# Substitutions in a nanobody against a clan AA aspartic protease

The target is a clan AA aspartic protease from Sulfolobaceae, possibly a single domain of it: MNLDLEVEGVTVKFKIDSGFDGECLVSYDIFRSLPGEELEGPPVRLSDGNMYATMMKMVKIKFLGKEIYAICIANSFINKNLIGEKLLERLQIILDYKNLQVKDP

The starting nanobody, numbered sequentially along its chain, is: QVQLVESGGGSVQAGGSLRLSCAASGSVSSIRWIGWFRQAPGKEREGVAALEVAYDKAYYANSVKGRFTVSLDNAKNTVYLQMNSLKPEDTALYYCAADTIDLSGGGSLVVFDYWGQGTQVTVSA

Modelled complex:
């Protein structure tokens, strides 16, 4: 399943991967194009079982008119856009909370 | 529920130092990450440092690495940002923000939901 999210004003098509333990992985090419400063990131385990060193950016993500700040990571040898199912759950919780404030008549 | 209050901002000449504080209250044991963000005039807010609280492990943007240090005082529930060798381009409104376990159910998601009010840092040439 794919999902488009706006990351720092850039629309990114993510594949949802239940085996991915991180919340937001972007391809290195997209990562380099994103605004914001690069930080050394924590290592991540991908679904192949291997640990990868990462770079990270603390980025603004927009979805359905709502904004959050989150960590997205990258590795120079990984050309994938992956989102973990837990980030989707977090976005849904945030969206439901904000919708309840609007829709609670 | 976590509340964050920044302090320690001010004006300093280039080459000087400031220490910012991020005092946390409320459900402080739920905090997983603290992020330091800054917003310069006319620019978007950007992250410059982060602390993974459980491991006391700090991460830095390249532009501040070696000049800025994040530390944690568990007794005071306070995270510090020590800023040395300050430059005019460090001038910004600085925010701390927290990621907590209470929204993720124990997952690895890092989302900064709780924010302080910001403290101004001005570095003159």
């Amino acid at each position: 399943m794919n999902l488009d999210l706006e990351v720092e004003g850039v629309t990114v098509k993510f594949k949802i991967d239940s085996g991915f333990d991180g919340e937001c992985l972007v391809s290195y090419d997209i990562f380099r194009s994103l605004p914001g400063e690069e930080l050394e990131g924590p290592p991540v385990r991908l679904s192949d079982g291997n640990m990868y060193a990462t770079m990270m950016k603390m980025v603004k993500i927009k979805f359905l008119g709502k904004e959050i700040y989150a960590i997205c990571i990258a590795n120079s040898f990984i050309n994938k856009n992956l989102i973990g199912e837990k980030l989707l759950e977090r976005l849904q919780i945030i969206l439901d909370y904000k919708n309840l404030q609007v829709k609670d008549p | 529920q976590v509340q964050l209050v920044e302090s320690g901002g001010g004006s300093v000449q280039a080459g000087g130092s400031l220490r910012l504080s991020c005092a946390a209250s409320g459900s402080v044991s739920s905090i997983r990450w603290i992020g330091w963000f800054r917003q310069a005039p006319g620019k978007e807010r950007e992250g410059v440092a982060a602390l993974e609280v459980a491991y006391d492990k700090a991460y830095y943007a390249n532009s501040v690495k070696g000049r800025f240090t994040v530390s944690l005082d568990n007794a005071k529930n306070t995270v510090y940002l020590q800023m040395n060798s300050l430059k005019p381009e460090d001038t910004a409104l600085y925010y701390c923000a927290a990621d907590t376990i209470d929204l993720s159910g124990g997952g690895s998601l890092v989302v900064f939901d709780y924010w302080g009010q910001g403290t101004q840092v001005t570095v003159s040439a």

All structures and effects on binding described here are a model's predictions, presumably reasonable but not measured.

Round 1. The nanobody receives three substitutions: tyrosine 59 to arginine, serine 108 to glycine and leucine 109 to isoleucine. Predicted affinity rises. In CDR2, Arg59 keeps tyrosine's contacts with the target's Gly41, Pro42 and Met56, extends to Leu39 and Glu40, and hydrogen-bonds to the Glu40 backbone. The nanobody's Lys57 replaces its Lys65 in a salt bridge to that glutamate. In CDR3, Gly108 gives up a hydrogen bond to the backbone of target Asp21, while Ile109 stays against target Leu87. The credit cannot be divided, and all three carry forward in the new parent, the best design so far.

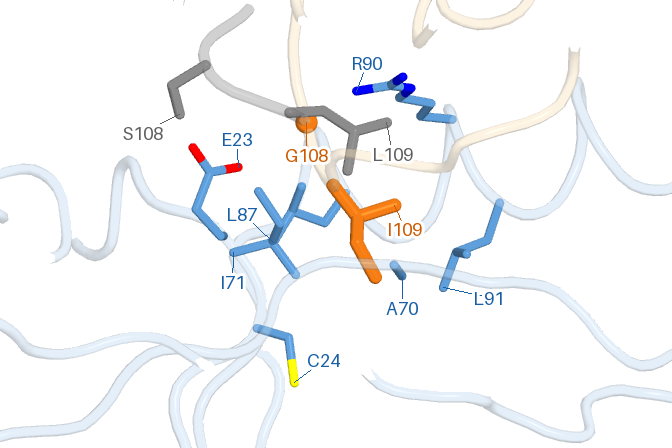
Leucine 109 to isoleucine and serine 108 to glycine near target Glu23 and Leu87, with old side chains gray, new ones orange and target residues blue. In every panel, a dashed line is a polar contact in that particular model; a bond that most other predictions lack is treated as absent in the text.

Round 2. Glycine 35 to isoleucine, valine 110 to isoleucine and aspartate 113 to asparagine together send computed binding sharply down. Ile110 preserves the packing and backbone hydrogen bond with target Ile71, and position 113 only grazes the target in either form. However, the nanobody's Trp33, Phe37 and Glu44 lose contact with target Ile71, Tyr69 and Lys60, respectively. Added bulk at CDR1 position 35 may displace them, though that substitution is not tested alone.

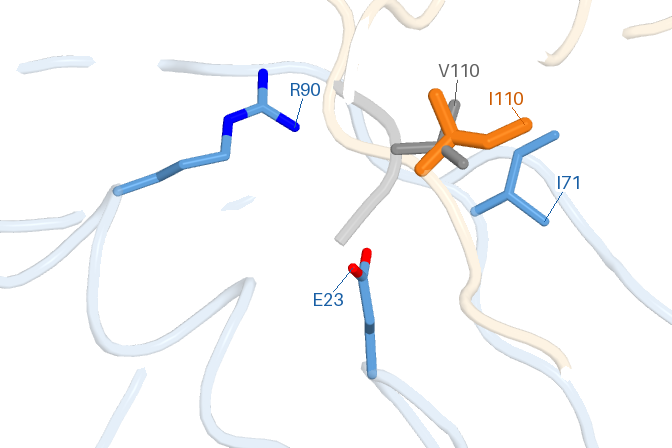
Valine 110 to isoleucine, with target Glu23, Ile71 and Arg90.

Round 3. With aspartate 99 to arginine, predicted affinity falls steeply. In the parent, this CDR3 aspartate forms a salt bridge with Arg90 on a target helix. The variant has no reliable pose, plausibly in part because an attraction has become a repulsion between positive charges.

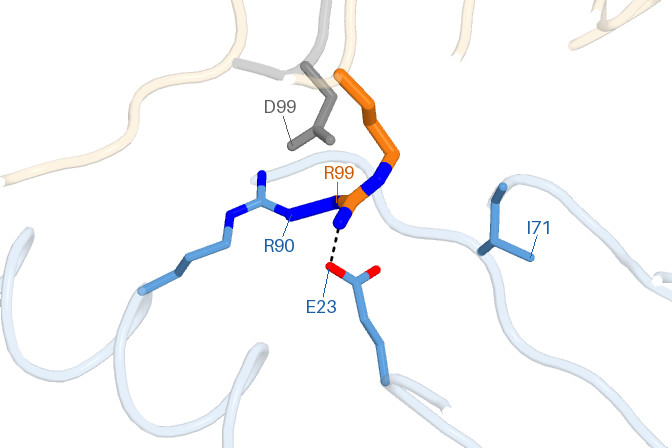
Aspartate 99 to arginine, with target Glu23, Ile71 and Arg90.

Round 4. Changing phenylalanine 112 to valine brings computed binding far down. The CDR3 ring lies against the target's strand residues Met58, Tyr69 and Ile71, while its backbone hydrogen-bonds to that of Tyr69. Valine is probably too small to cover this hydrophobic patch, and the model finds no convincing placement for the variant.

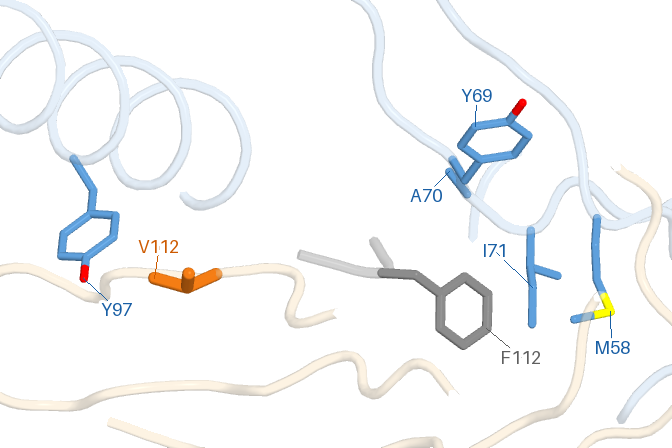
Phenylalanine 112 to valine, overlaid on the parent's pose, with target Met58, Tyr69 and Ile71.

Round 5. Arginine 59 to valine causes a large fall in predicted affinity. Valine still touches the target's Leu39 and Glu40, but loses Gly41, Pro42, Met56 and the hydrogen bond to the Glu40 backbone. Tyrosine also spanned Gly41, Pro42 and Met56, so reach across this target loop appears important.

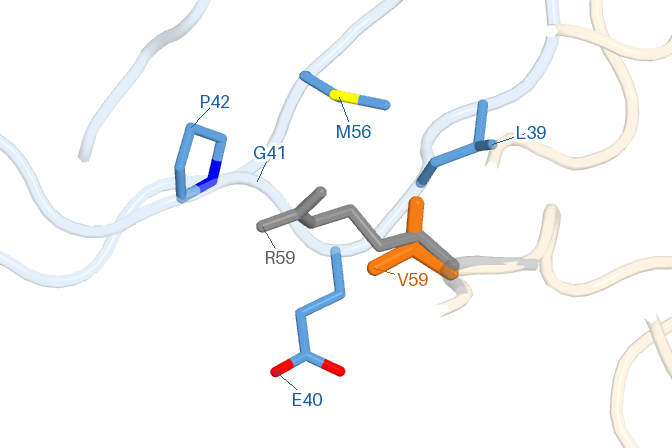
Arginine 59 to valine beside target residues Leu39 to Pro42 and Met56.

Round 6. Arginine 32 to glutamine, aspartate 99 to glutamine and leucine 103 to proline are combined, and computed binding goes down a long way. Gln32 removes a positive charge from near target Arg90, but Gln99 forfeits the salt bridge to it. Position 103 has no lasting target contact before or after. Losing the aspartate is a likely cause, although proline could also distort CDR3.

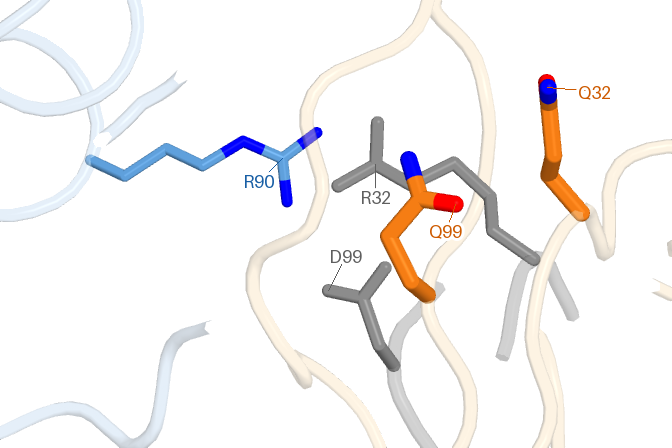
Aspartate 99 to glutamine and arginine 32 to glutamine, with target Arg90.

Round 7. After alanine 50 to proline, predicted affinity falls markedly. This CDR2 position keeps its contact with target Met58 and adds Leu39. The nanobody's Asn62 gains target Glu37, while its Arg59 stops packing against target Glu40. These shifts hardly explain so large a loss; proline, with its constrained backbone and missing amide hydrogen, may strain the nanobody itself.

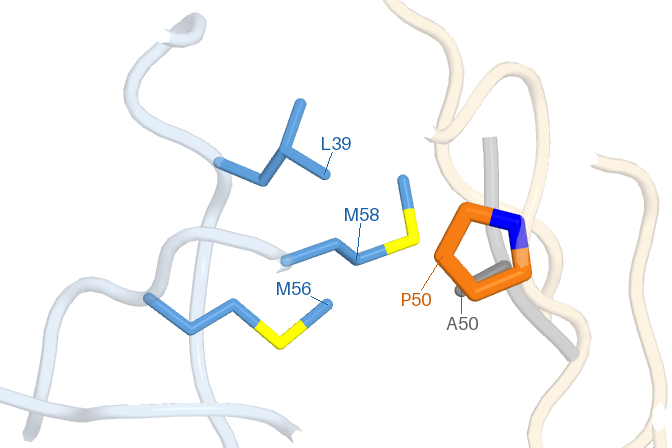
Alanine 50 to proline, with target Leu39, Met56 and Met58.

Round 8. Aspartate 99 to phenylalanine takes computed binding down severely, leaving no dependable pose. The ring cannot replace the salt bridge with target Arg90 and may crowd its neighbors. Since it is uncharged, repulsion alone cannot account for the losses at this position.

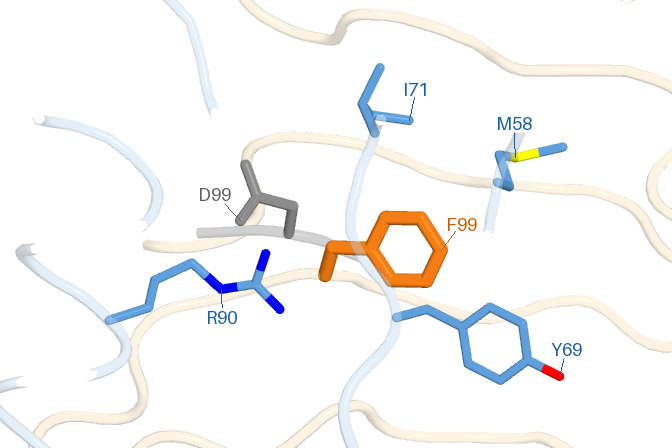
Aspartate 99 to phenylalanine, with target Met58, Tyr69, Ile71 and Arg90.

Round 9. Arginine 32 to lysine, leucine 103 to arginine and serine 104 to alanine leave predicted affinity essentially level. Neither Lys32 nor Arg103 engages the target consistently. Ala104 loses serine's hydrogen bond to target Arg90 and just brushes Lys86. These positions seem peripheral, unless opposing effects cancel, and the parent is retained.

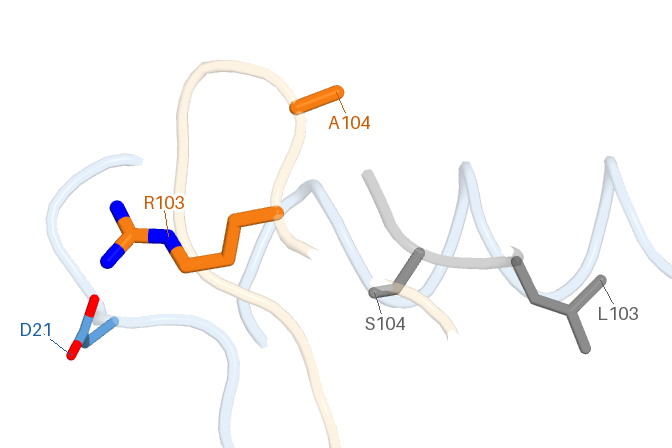
Leucine 103 to arginine and serine 104 to alanine, with the parent overlaid on the new pose and target Asp21 drawn.

Round 10. Computed binding goes down heavily with tryptophan 33 to phenylalanine. The CDR1 tryptophan rests on target Met56 and Ile71, whereas phenylalanine holds no stable contact. The salt bridge from nanobody Lys57 to target Glu40 also disappears. An aromatic ring is apparently insufficient without tryptophan's size.

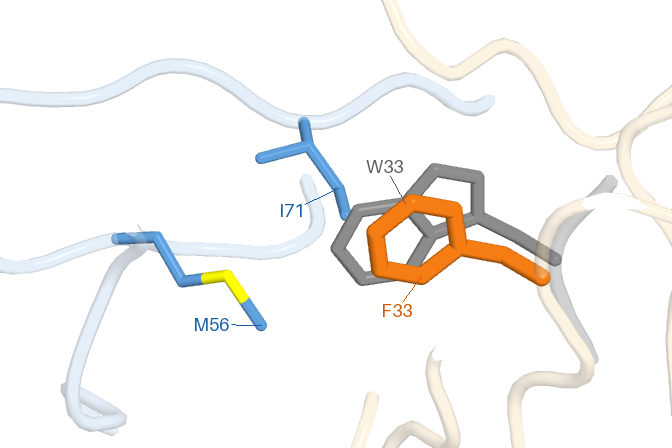
Tryptophan 33 to phenylalanine, with target Met56 and Ile71.

Round 11. The substitutions are glycine 35 to phenylalanine, glycine 108 to arginine and phenylalanine 112 to leucine. Predicted affinity falls. Phe35 reaches target Ile71, and Arg108 makes a backbone hydrogen bond with target Glu23. Leu112 retains target Met58 and Tyr69 but loses Ile71 and the backbone bond to Tyr69. The nanobody's Trp33, Phe37 and Ala50 also lose packing. As in round 2, bulk at position 35 accompanies disturbed neighbors, but its share of the loss is unknown.

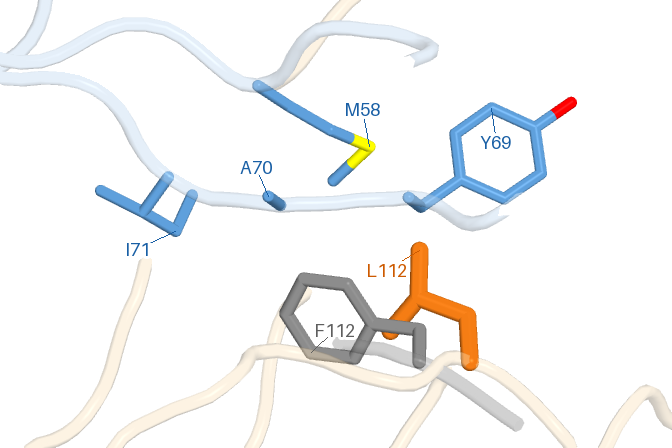
Phenylalanine 112 to leucine, with target Met58, Tyr69, Ala70 and Ile71.

Round 12. With glycine 106 to glutamate, predicted affinity rises. Neither residue makes a persistent target contact, so direct interactions do not explain the gain. Glutamate might restrict the flexible CDR3 loop or improve its overall charge. This variant becomes the parent.

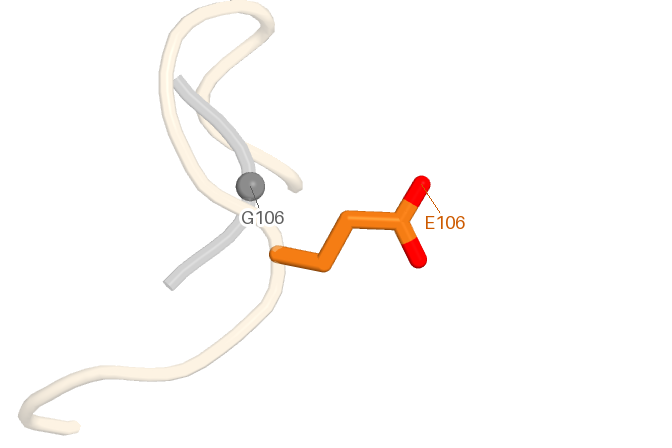
Glycine 106 to glutamate, with no target residue near enough to draw.

Round 13. Glycine 105 to arginine, isoleucine 109 to leucine and valine 111 to leucine bring computed binding down. Arg105 lies against target Lys86, a like charge. In this parent, Ile109 touches target Glu23, Cys24, Ala70 and Leu87; leucine keeps only Glu23 and Leu87. Leu111 gains target Ala70, Leu87 and a backbone hydrogen bond with Arg90, but loses Ile94. Any of the three could contribute.

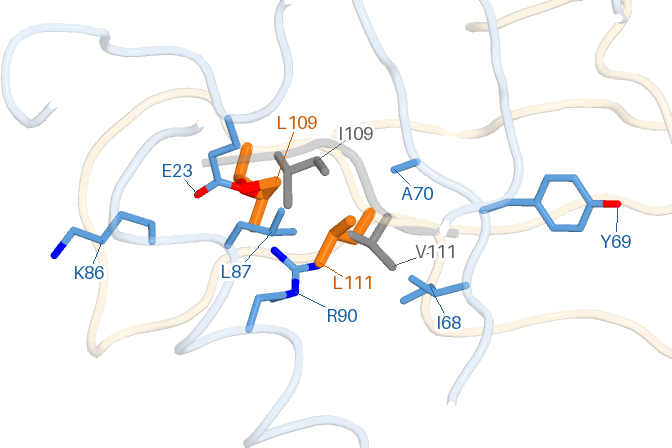
Isoleucine 109 to leucine and valine 111 to leucine, with target Glu23, Ile68, Ala70, Leu87 and Arg90.

Round 14. Tryptophan 33 to isoleucine produces a deep fall in predicted affinity. Contacts with target Pro42, Met56 and Ile71 vanish, and the nanobody's Lys57 and Arg59 loosen their hold on the target's Glu40 loop. Taken with round 10, this suggests that the broad indole ring both covers hydrophobic surface and helps seat CDR2.

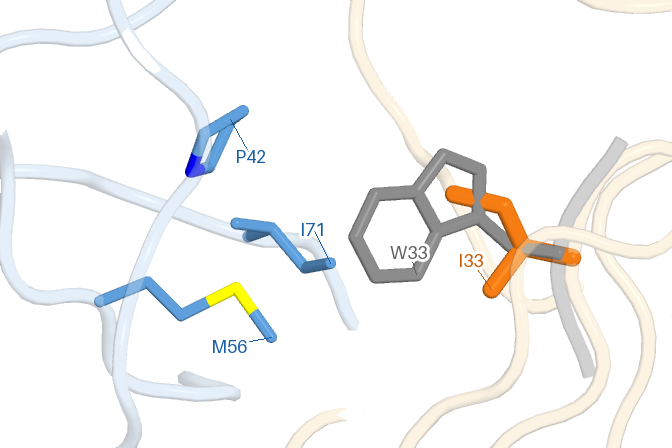
Tryptophan 33 to isoleucine, with target Pro42, Met56 and Ile71.

Round 15. When valine 111 to phenylalanine is tried alone, computed binding goes down. Valine sits against target Ile68, Arg90 and Ile94, where a strand meets helical residues. Like leucine, phenylalanine trades Ile94 for Ala70, Leu87 and a backbone hydrogen bond with Arg90. The site seems to suit a compact side chain, even though larger ones touch more of the target.

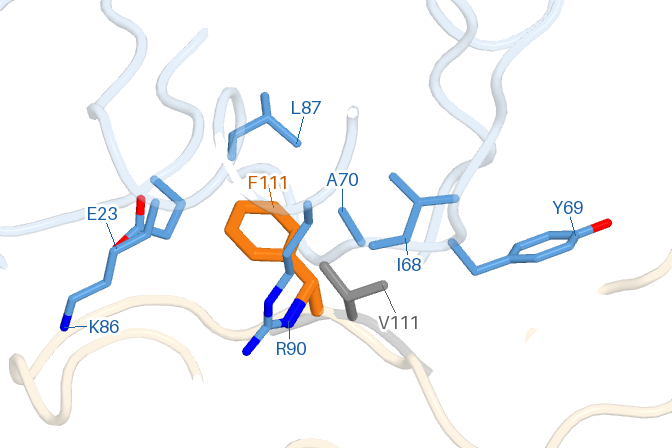
Valine 111 to phenylalanine, with target Ile68, Ala70, Leu87 and Arg90.

Round 16. Predicted affinity falls with aspartate 99 to glutamate, though less than with the other replacements here. In the current parent, nanobody Asp113 forms the salt bridge to target Arg90, and neither acid at 99 contacts the target steadily. Contacts therefore leave the loss unexplained. Aspartate's short length, as well as its charge, may help shape CDR3.

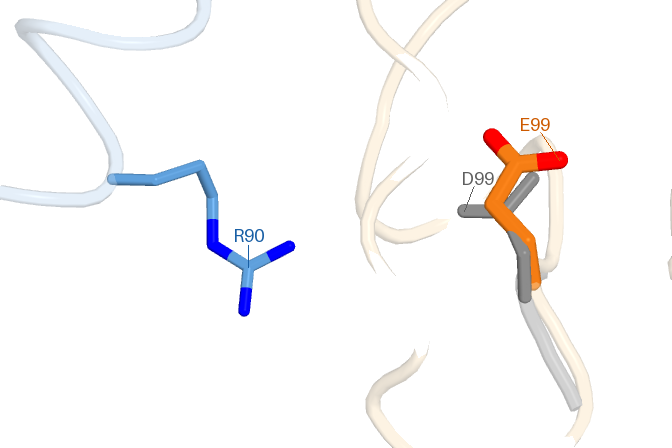
Aspartate 99 to glutamate, with target Arg90.

Round 17. Isoleucine 109 to arginine, aspartate 113 to methionine and tyrosine 114 to threonine drive computed binding far down, and no trustworthy pose emerges. Arg109 brings charge to the largely hydrophobic site at target Cys24, Ala70 and Leu87, and Met113 cannot form the salt bridge with target Arg90. Tyr114 had only skimmed target Tyr97. The first two substitutions are the likelier causes, but neither is isolated.

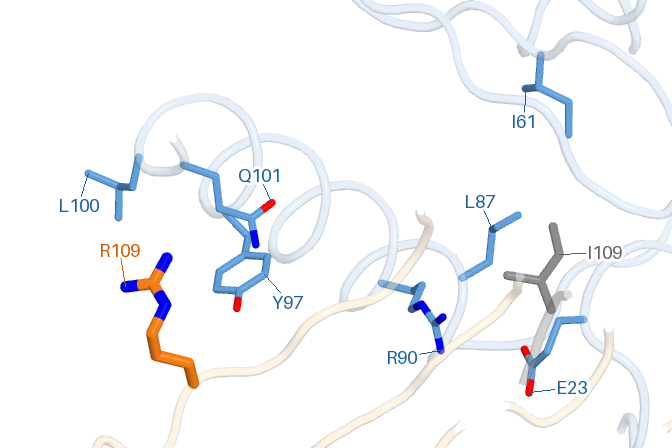
Isoleucine 109 to arginine, overlaid on the parent's pose, with target Glu23, Leu87 and Arg90.

The best design is the parent from round 12, which differs from the start by Arg59, Glu106, Gly108 and Ile109. Its predicted affinity is far higher, and its interface is modelled with moderate confidence.

Its sequence is: QVQLVESGGGSVQAGGSLRLSCAASGSVSSIRWIGWFRQAPGKEREGVAALEVAYDKARYANSVKGRFTVSLDNAKNTVYLQMNSLKPEDTALYYCAADTIDLSGEGGIVVFDYWGQGTQVTVSA

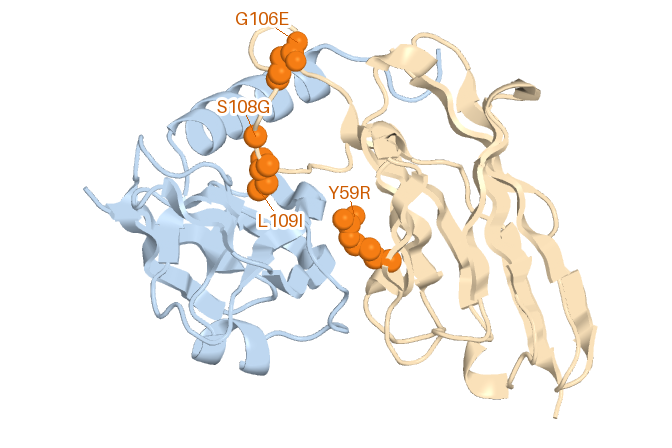
The final complex, with the target pale blue, the nanobody pale orange and the substituted side chains as orange spheres.

The predictions favor a binder that covers the target's hydrophobic strands with large aromatic side chains: Trp33 over Met56 and Ile71, and Phe112 over Met58, Tyr69 and Ile71, supported by framework Phe37 and Trp115. Binder positions 110 and 112 pair their backbones with target Ile71 and Tyr69. Beside them, branched hydrophobic residues are preferred, with Ile109 toward target Leu87 and compact Val111 toward target Ile68 and Ile94.

Around this core, the modelled complex favors a long hydrogen-bond donor at binder position 59 along the target's Glu40 loop, aspartate at 99, and glutamate over glycine at 106. Salt bridges join binder Glu44, Lys57 and Asp113 to target Lys60, Glu40 and Arg90, respectively. The predictions argue against shrinking binder positions 33, 59 or 112, enlarging 111, replacing Asp99 or placing proline at 50. Bulk at 35 and charge at 109 also look unfavorable, though both appear only alongside other substitutions.